Biochemist: The target is a SpoIIAA-like protein from Hymenobacteraceae, and the binder is a 75-residue minibinder.

Target sequence: MVYFRNDTITIKYDEENQLVRTQWHGFAGSEEYREILTMYLQLVREKPVTRWIGDNTKAKAIRPADQEWTTKVWAPMFSQEGNVKKLAVIVSKDIFNKMAVENMVMKAEGVIGFDTHYFNDEEEALAWVMEQVLEA

Starting binder: SEEELKEQEKPLEAEAKALEDELDPLLKKKEASGGSEKVDKEVLKKYLPLYATLEIVMAVLNRKREARERRRAQQ

Backbone model:
Amino acid sequence: MVYFRNDTITIKYDEENQLVRTQWHGFAGSEEYREILTMYLQLVREKPVTRWIGDNTKAKAIRPADQEWTTKVWAPMFSQEGNVKKLAVIVSKDIFNKMAVENMVMKAEGVIGFDTHYFNDEEEALAWVMEQVLEA
Amino acid sequence: SEEELKEQEKPLEAEAKALEDELDPLLKKKEASGGSEKVDKEVLKKYLPLYATLEIVMAVLNRKREARERRRAQQ
């Protein structure tokens, strides 16, 4: 099901697999970037999301101020309010995006309670995220 | 006092803002190029030192902010 789509991002939700799939289409200004991530918060509050695939293949730079907001403001809320267990990142060819995402994931590691893996293609990301999610 | 702690943060906030203001035109130049590898390399050379400096400034600033917030929460 397409949850949201515009020129910047497509967000799909697969209810059967509790899976969100995001695909960035290009650069987002700070206001739109933060609005999109706020939609991610609404998704995890309202849906039983345990699996997430972020397709960054066409994603571009993220401003340093937005990286800081993501790690200090957004990530704690996403971790506390959701139940995501596995995050697959399909890496961007854009070095600026790749650096930003890796920096944000590293900084949020102590805050997020889910497993994050990086992939170069969608089939590998999907296969990994669909593996059994262990419950305590 | 909380006012004194906030005054110590102001120079760091100003430095972070200045660094962000230097980084923003670089990112705009990169995006205007439409993905040119040559422009990406040129921009990256200027971007990395500024980005590294900003990371240091923000780490110091965030430690001070966290300490101030912990102090306020204990009142």
């Amino acid at each position: 099901m397409v949850y949201f789509r515009n020129d910047t991002i497509t967000i799909k939700y697969d209810e059967e697999n509790q899976l969100v799939r995001t695909q960035w289409h290009g650069f987002a200004g700070s206001e739109e970037y933060r609005e999109i991530l706020t939609m991610y918060l609404q998704l995890v509050r309202e849906k039983p999301v345990t699996r997430w695939i972020g397709d960054n293949t066409k994603a571009k730079a993220i401003r340093p101020a937005d990286q800081e907001w993501t790690t200090k403001v957004w990530a704690p809320m996403f971790s506390q309010e959701g139940n995501v267990k596995k995050l697959a990142v399909i890496v961007s060819k854009d070095i600026f995006n790749k650096m930003a995402v890796e920096n944000m994931v590293m900084k949020a590691e102590g805050v997020i309670g889910f497993d994050t893996h990086y992939f170069n293609d969608e089939e590998e990301a999907l296969a990994w995220v669909m593996e059994q999610v262990l419950e305590a | 006092s909380e006012e004194e702690l906030k005054e110590q943060e102001k120079p760091l906030e100003a430095e972070a803002k200045a660094l962000e203001d230097e980084l923003d035109p670089l990112l705009k130049k990169k995006e205007a190029s439409g993905g040119s590898e040559k422009v990406d390399k040129e921009v990256l050379k200027k971007y990395l030192p500024l980005y590294a400096t900003l990371e240091i400034v923000m780490a110091v600033l965030n430690r001070k902010r966290e300490a101030r917030e912990r102090r306020r929460a204990q009142q």

What does the site look like?

Structural biologist: The target offers a hydrophobic patch of I95, F96 and M99, and a helical stretch carrying P64, Q67, E68 and K72. Its N103 and K107 add polar groups, and its loops supply F27, K60, A61, R63 and D94. The binder meets this surface with two helices. All structures and outcomes here are computed rather than measured. Each candidate is compared with the parent, the best design so far.

Biochemist: Does E31D in the binder favour binding or disfavour it?

Structural biologist: It is predicted to disfavour it strongly. E31, on the first helix, rests against target F27 and K60. Aspartate keeps the charge but is one carbon shorter, so it may fail to reach them. The candidate has no reliable bound arrangement in which to check that, and E31 stays.

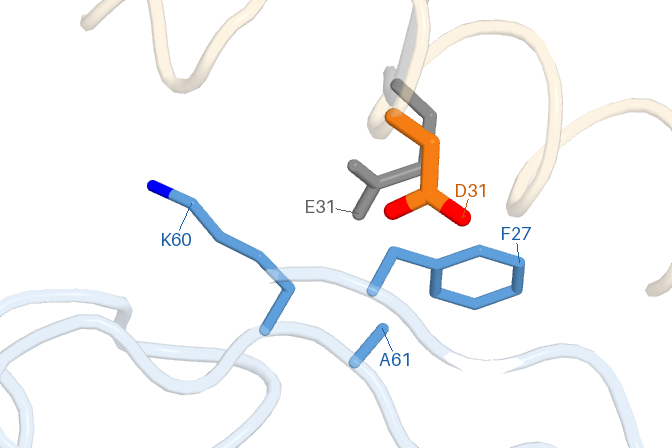
E31D overlaid on the parent's pose, with the old side chain gray, the new one orange and target F27, K60 and A61 blue. In every panel, a dashed line is a polar contact in that particular model; a bond that most other predictions lack is treated as absent in the text.

Biochemist: Is K30W with Y47L a gain or a loss?

Structural biologist: A large predicted loss. K30 on the first helix forms a salt bridge with target D94, and both it and Y47 on the second helix touch target F96. Tryptophan removes the charge and leucine removes an aromatic ring. The binder's placement becomes uncertain, and either substitution could be responsible.

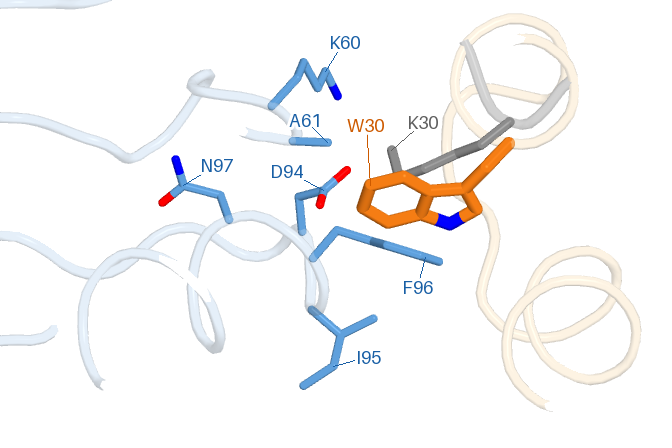
K30W overlaid on the parent's pose, near target D94, I95 and F96.

Biochemist: Suppose Y51S is introduced. What happens to binding?

Structural biologist: It is expected to weaken sharply. Y51, on the second helix, lies against target P64 and Q67 and hydrogen bonds to Q67 and N103. Serine is probably too short to do either job, and no convincing complex emerges.

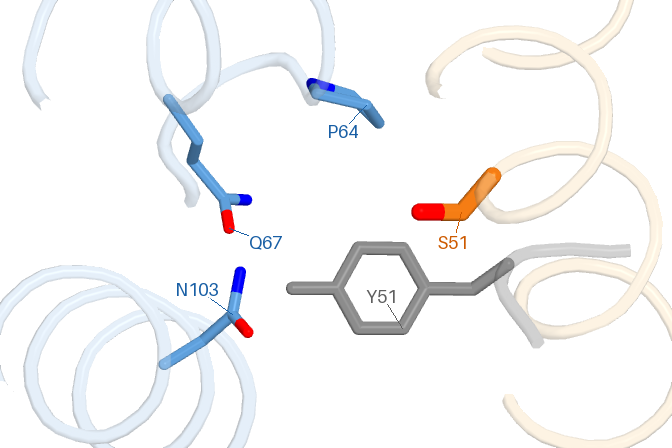
Y51S beside target P64, Q67 and N103.

Biochemist: Do S1Q and L27E together help or hurt?

Structural biologist: They hurt badly in the prediction, leaving the binding mode unresolved. S1, at the binder's tip, has no lasting target contact, while L27 on the first helix nestles against target R63 and F96. I suspect the cost of putting a charge beside F96, though the pair does not isolate it.

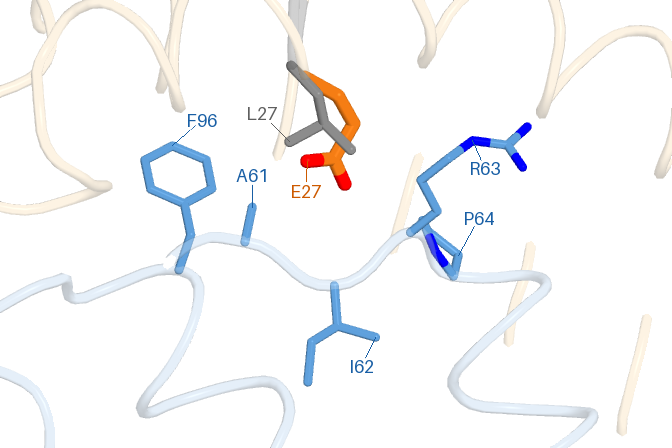
L27E superimposed on the parent's pose, with target A61, R63 and F96.

Biochemist: Would you call L27Y a gain or a loss?

Structural biologist: A large loss, as modelled. Tyrosine offers plenty of nonpolar surface, but its long, flat ring may not fit where leucine sits between target R63 and F96. It yields no trustworthy placement, so the parent keeps leucine.

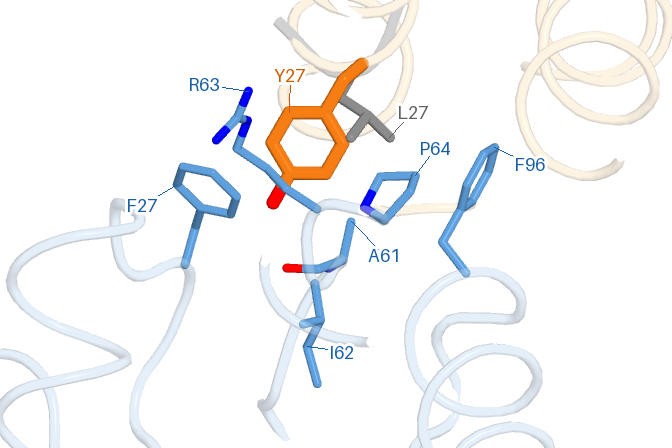
L27Y superimposed on the parent's pose, among target F27, R63 and F96.

Biochemist: What if the binder carries Y51T?

Structural biologist: Predicted binding falls steeply, with no dependable complex. Threonine, like serine, holds its hydroxyl close to the backbone. Both results suggest that the tyrosine ring matters, as a packing surface and as a spacer carrying the hydroxyl out to target Q67 and N103.

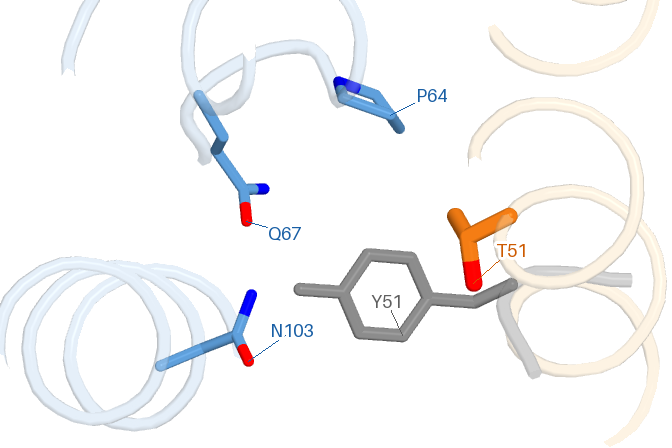
Y51T with target P64, Q67 and N103.

Biochemist: Does D24Q work for binding or against it?

Structural biologist: Strongly against, by the prediction. D24, on the first helix, makes a salt bridge with target R63. Glutamine can hydrogen bond but is neutral and longer. Losing the charge pair is a plausible reason why this candidate cannot be placed with confidence.

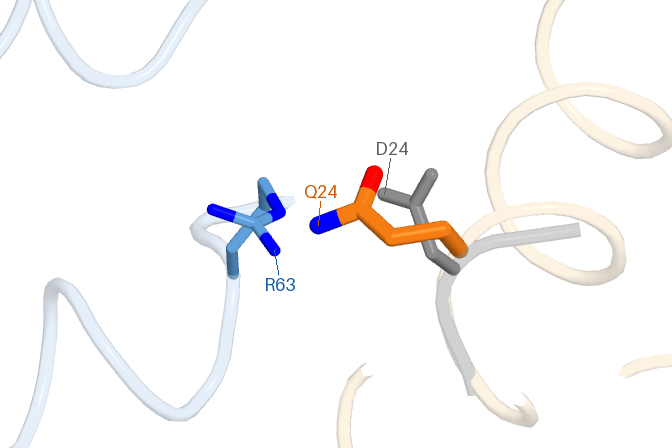
D24Q laid onto the parent's pose, next to target R63.

Biochemist: In your view, is N62Q a gain or a loss?

Structural biologist: A large computed loss. N62, on the second helix, hydrogen bonds to target E68. Glutamine carries the same amide one carbon farther out, which may spoil the geometry. With no reliable structure for the candidate, the contacts do not fully explain so large a drop.

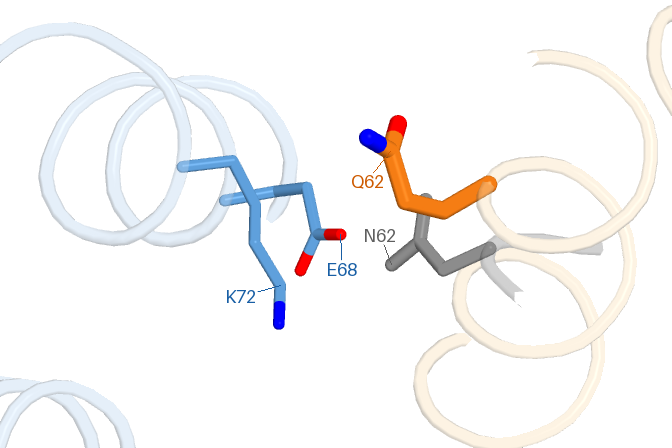
N62Q near target E68 and K72.

Biochemist: Suppose L54Y goes in. How does binding respond?

Structural biologist: It is predicted to improve greatly. L54, on the second helix, touches target P64, and tyrosine keeps that contact while extending to target E68. Binder L23 also comes to rest on P64. The broader packing probably outweighs a new drawback, the approach of binder E55 to the similarly charged E68. This candidate becomes the parent.

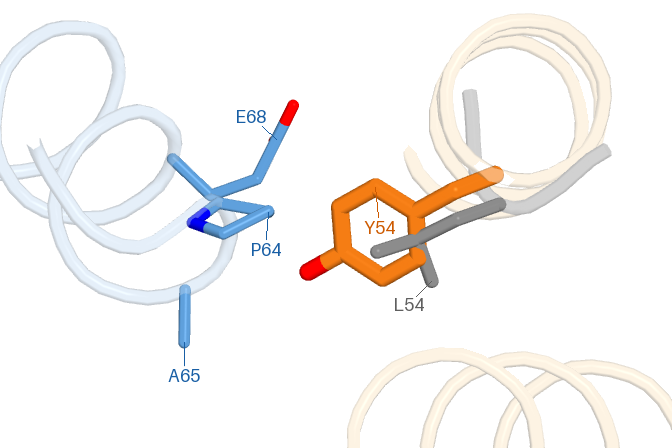
L54Y alongside target P64, A65 and E68.

Biochemist: On that parent, does L44F favour binding or disfavour it?

Structural biologist: Neither, the prediction suggests. L44, on the second helix, contacts target F96 and M99, and phenylalanine adds I95. Binder Y51 also reaches M99, but binder E31 loses a hydrogen bond that it makes in this parent to the backbone of target A61. These changes may cancel, and L44 stays.

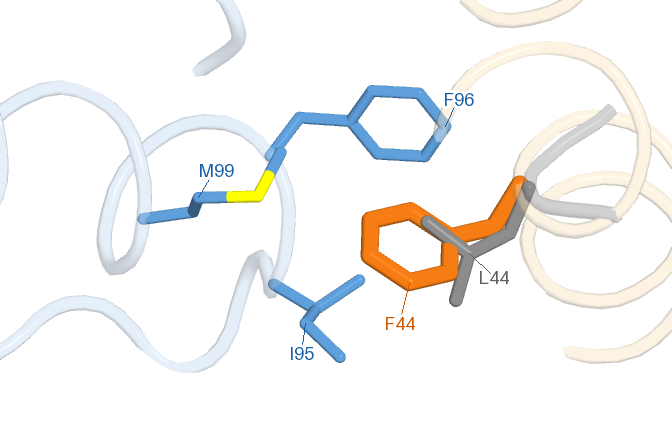
L44F with target I95, F96 and M99.

Biochemist: Is L27Q with M58Y a gain or a loss?

Structural biologist: A heavy predicted loss, with no clear binding mode. In this parent L27 touches target A61, R63 and F96, while M58 on the second helix lies against target E68. Glutamine may be too polar for the first spot, or tyrosine too bulky for the second. Their effects cannot be separated.

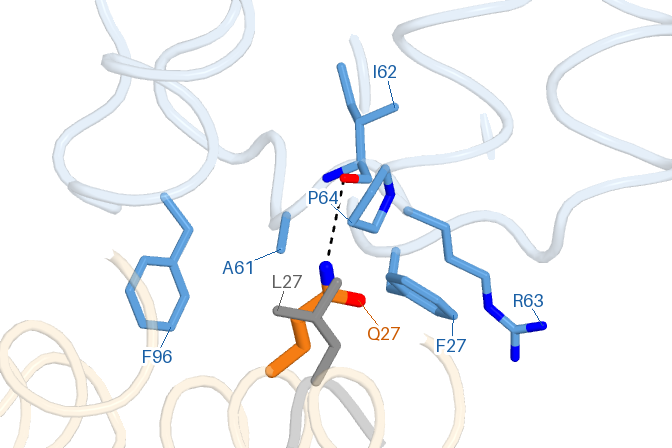
L27Q among target A61, R63 and F96.

Biochemist: What happens if E20L and E31A are introduced together?

Structural biologist: Binding is expected to weaken greatly. E20, on the first helix, only grazes target A65, whereas leucine settles against P64 and A65. Alanine, however, gives up E31's packing with target F27 and K60 and its bond to the A61 backbone. Binder L23 also leaves target P64, and binder Y54 leaves target E68. The lost contacts seem to outweigh the new ones, though neither substitution can be blamed alone.

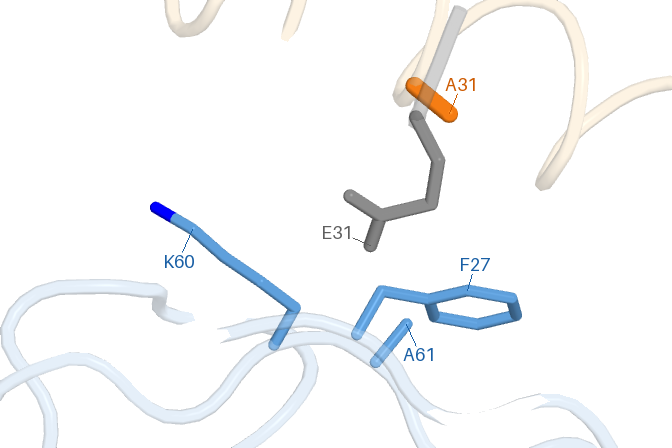
E31A beside target F27, K60 and A61.

Biochemist: Does V43F favour binding or disfavour it?

Structural biologist: It strongly disfavours it in the prediction. V43, on the second helix, is one of several binder side chains gathered around target F96. Two aromatic rings can pack well together, but there is probably no room here for something so much larger than valine. The candidate finds no well-defined position on the target, and V43 stays.

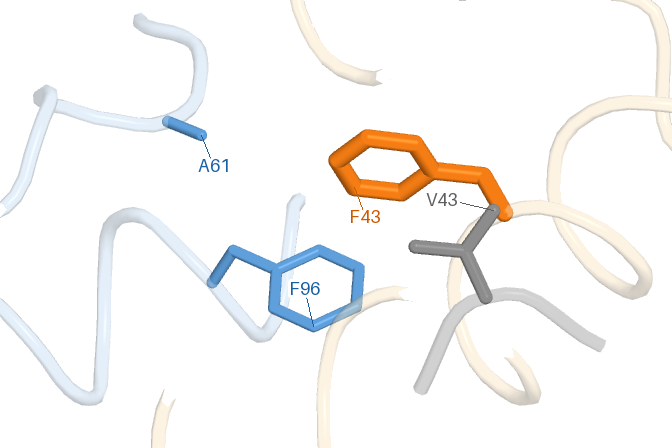
V43F near target A61 and F96.

Biochemist: Is the candidate with E31H and N62D a gain or a loss?

Structural biologist: A loss, as modelled. Histidine keeps target F27 but loses K60 and the A61 backbone bond. D62 gains a salt bridge with target K72, yet puts a negative charge beside target E68, where asparagine offers a hydrogen bond. Two other salt bridges disappear, binder D24 to target R63 and binder E66 to target K72. Either substitution could account for the drop, and neither is kept.

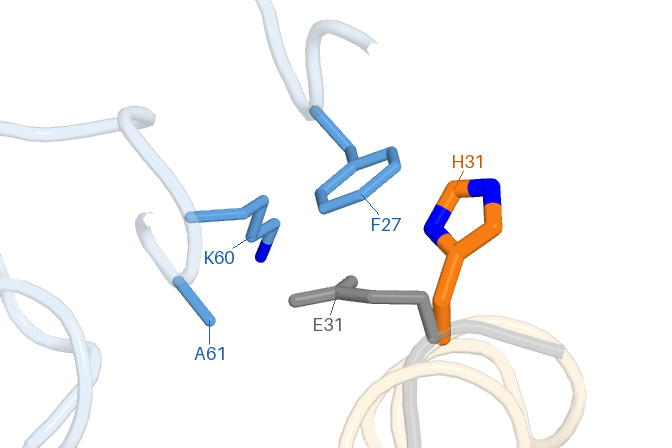
E31H with target F27, K60 and A61.

Biochemist: Suppose K28D and E55N are introduced. What happens to binding?

Structural biologist: It is predicted to improve. K28, on the first helix, has no persistent target contact, whereas aspartate forms a salt bridge with target R63. E55, on the second helix, pairs with target K107 and hydrogen bonds to N103, but sits near the negative E68. Asparagine gives up that salt bridge and the N103 bond, yet hydrogen bonds to K107 and removes the like-charge pairing. Binder E31 also loses its bond to the target A61 backbone. A better overall match of charges may explain the gain, though neither substitution can take the credit alone. Both go into the new parent.

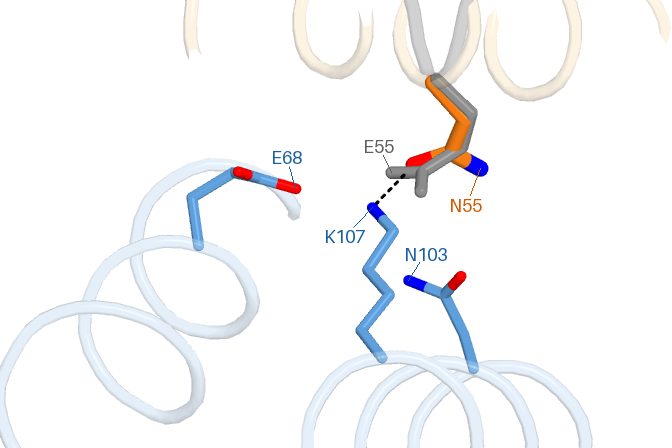
E55N among target E68, N103 and K107.

Biochemist: Do L5M and R63K in the binder favour binding or disfavour it?

Structural biologist: Neither, it seems, as computed binding is about the same. L5 is on the first helix, and the binder's own R63, distinct from the target's, is on the second. Neither position holds a contact with the target before or after, and both substitutions preserve the side chain's general character. The parent is unchanged.

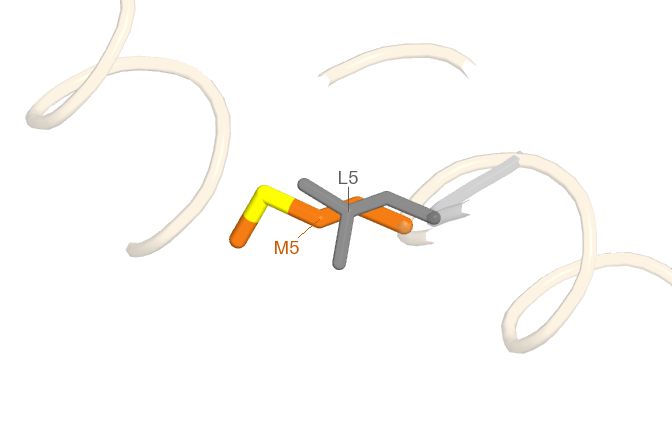
L5M, with no target residue close enough to be drawn.

Biochemist: Would L27K be a gain or a loss?

Structural biologist: A large predicted loss. Leucine fits against target A61, R63 and F96, and lysine would bring a positive charge next to that arginine and into a largely nonpolar contact. No credible complex results. Since the candidates with glutamate, glutamine or tyrosine here also fare badly, the position probably needs both leucine's shape and its hydrophobicity. L27 stays.

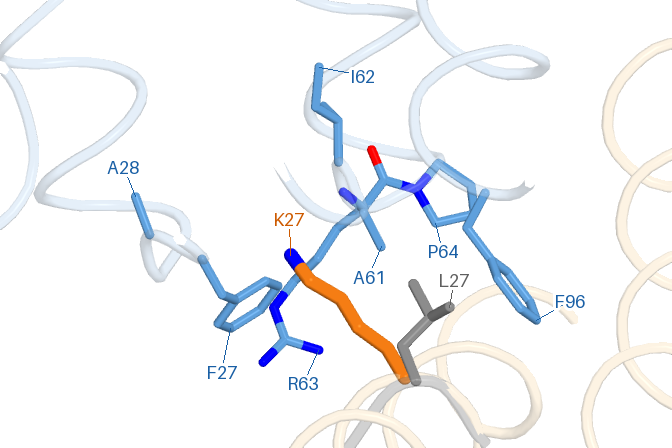
L27K laid onto the parent's pose, among target A61, R63 and F96.

Biochemist: Which design comes out best overall?

Structural biologist: The one carrying K28D, L54Y and E55N. Its predicted binding is far better than the starting binder's, and its interface is modelled with confidence.

Final binder: SEEELKEQEKPLEAEAKALEDELDPLLDKKEASGGSEKVDKEVLKKYLPLYATYNIVMAVLNRKREARERRRAQQ

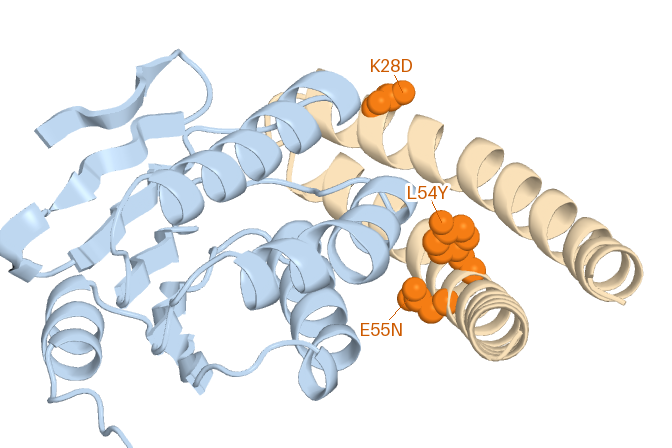
The whole final complex, with the target pale blue, the binder pale orange and the side chains that differ from the start as orange spheres.

Biochemist: So what does this target want from a binder?

Structural biologist: The predictions favour closely fitted nonpolar packing around target F96 and M99, supplied by binder L27, V43, L44, Y47 and L48. Position 44 tolerates phenylalanine without benefit, while 27 and 43 do best with their smaller aliphatic side chains. Tyrosine is favoured at binder 51, where it hydrogen bonds to target Q67 and N103, and at 54, where it spans target P64 and E68.

Around that core, the predictions favour matched charges and polar groups of suitable length. Binder D24 and D28 meet target R63, binder K30 meets target D94, and binder E66 meets target K72. Glutamate at binder 31 reaches target F27 and K60, and neutral asparagines at 55 and 62 hydrogen bond to target K107 and E68 respectively.

They argue against polar, charged or aromatic side chains at binder 27, a large ring at 43, short side chains at 51, and removing the charge at 24. Negative charge near target E68 also looks best avoided. Even a one-carbon change in length is predicted to be costly at binder 31 and 62, so a substitution that looks conservative deserves caution there.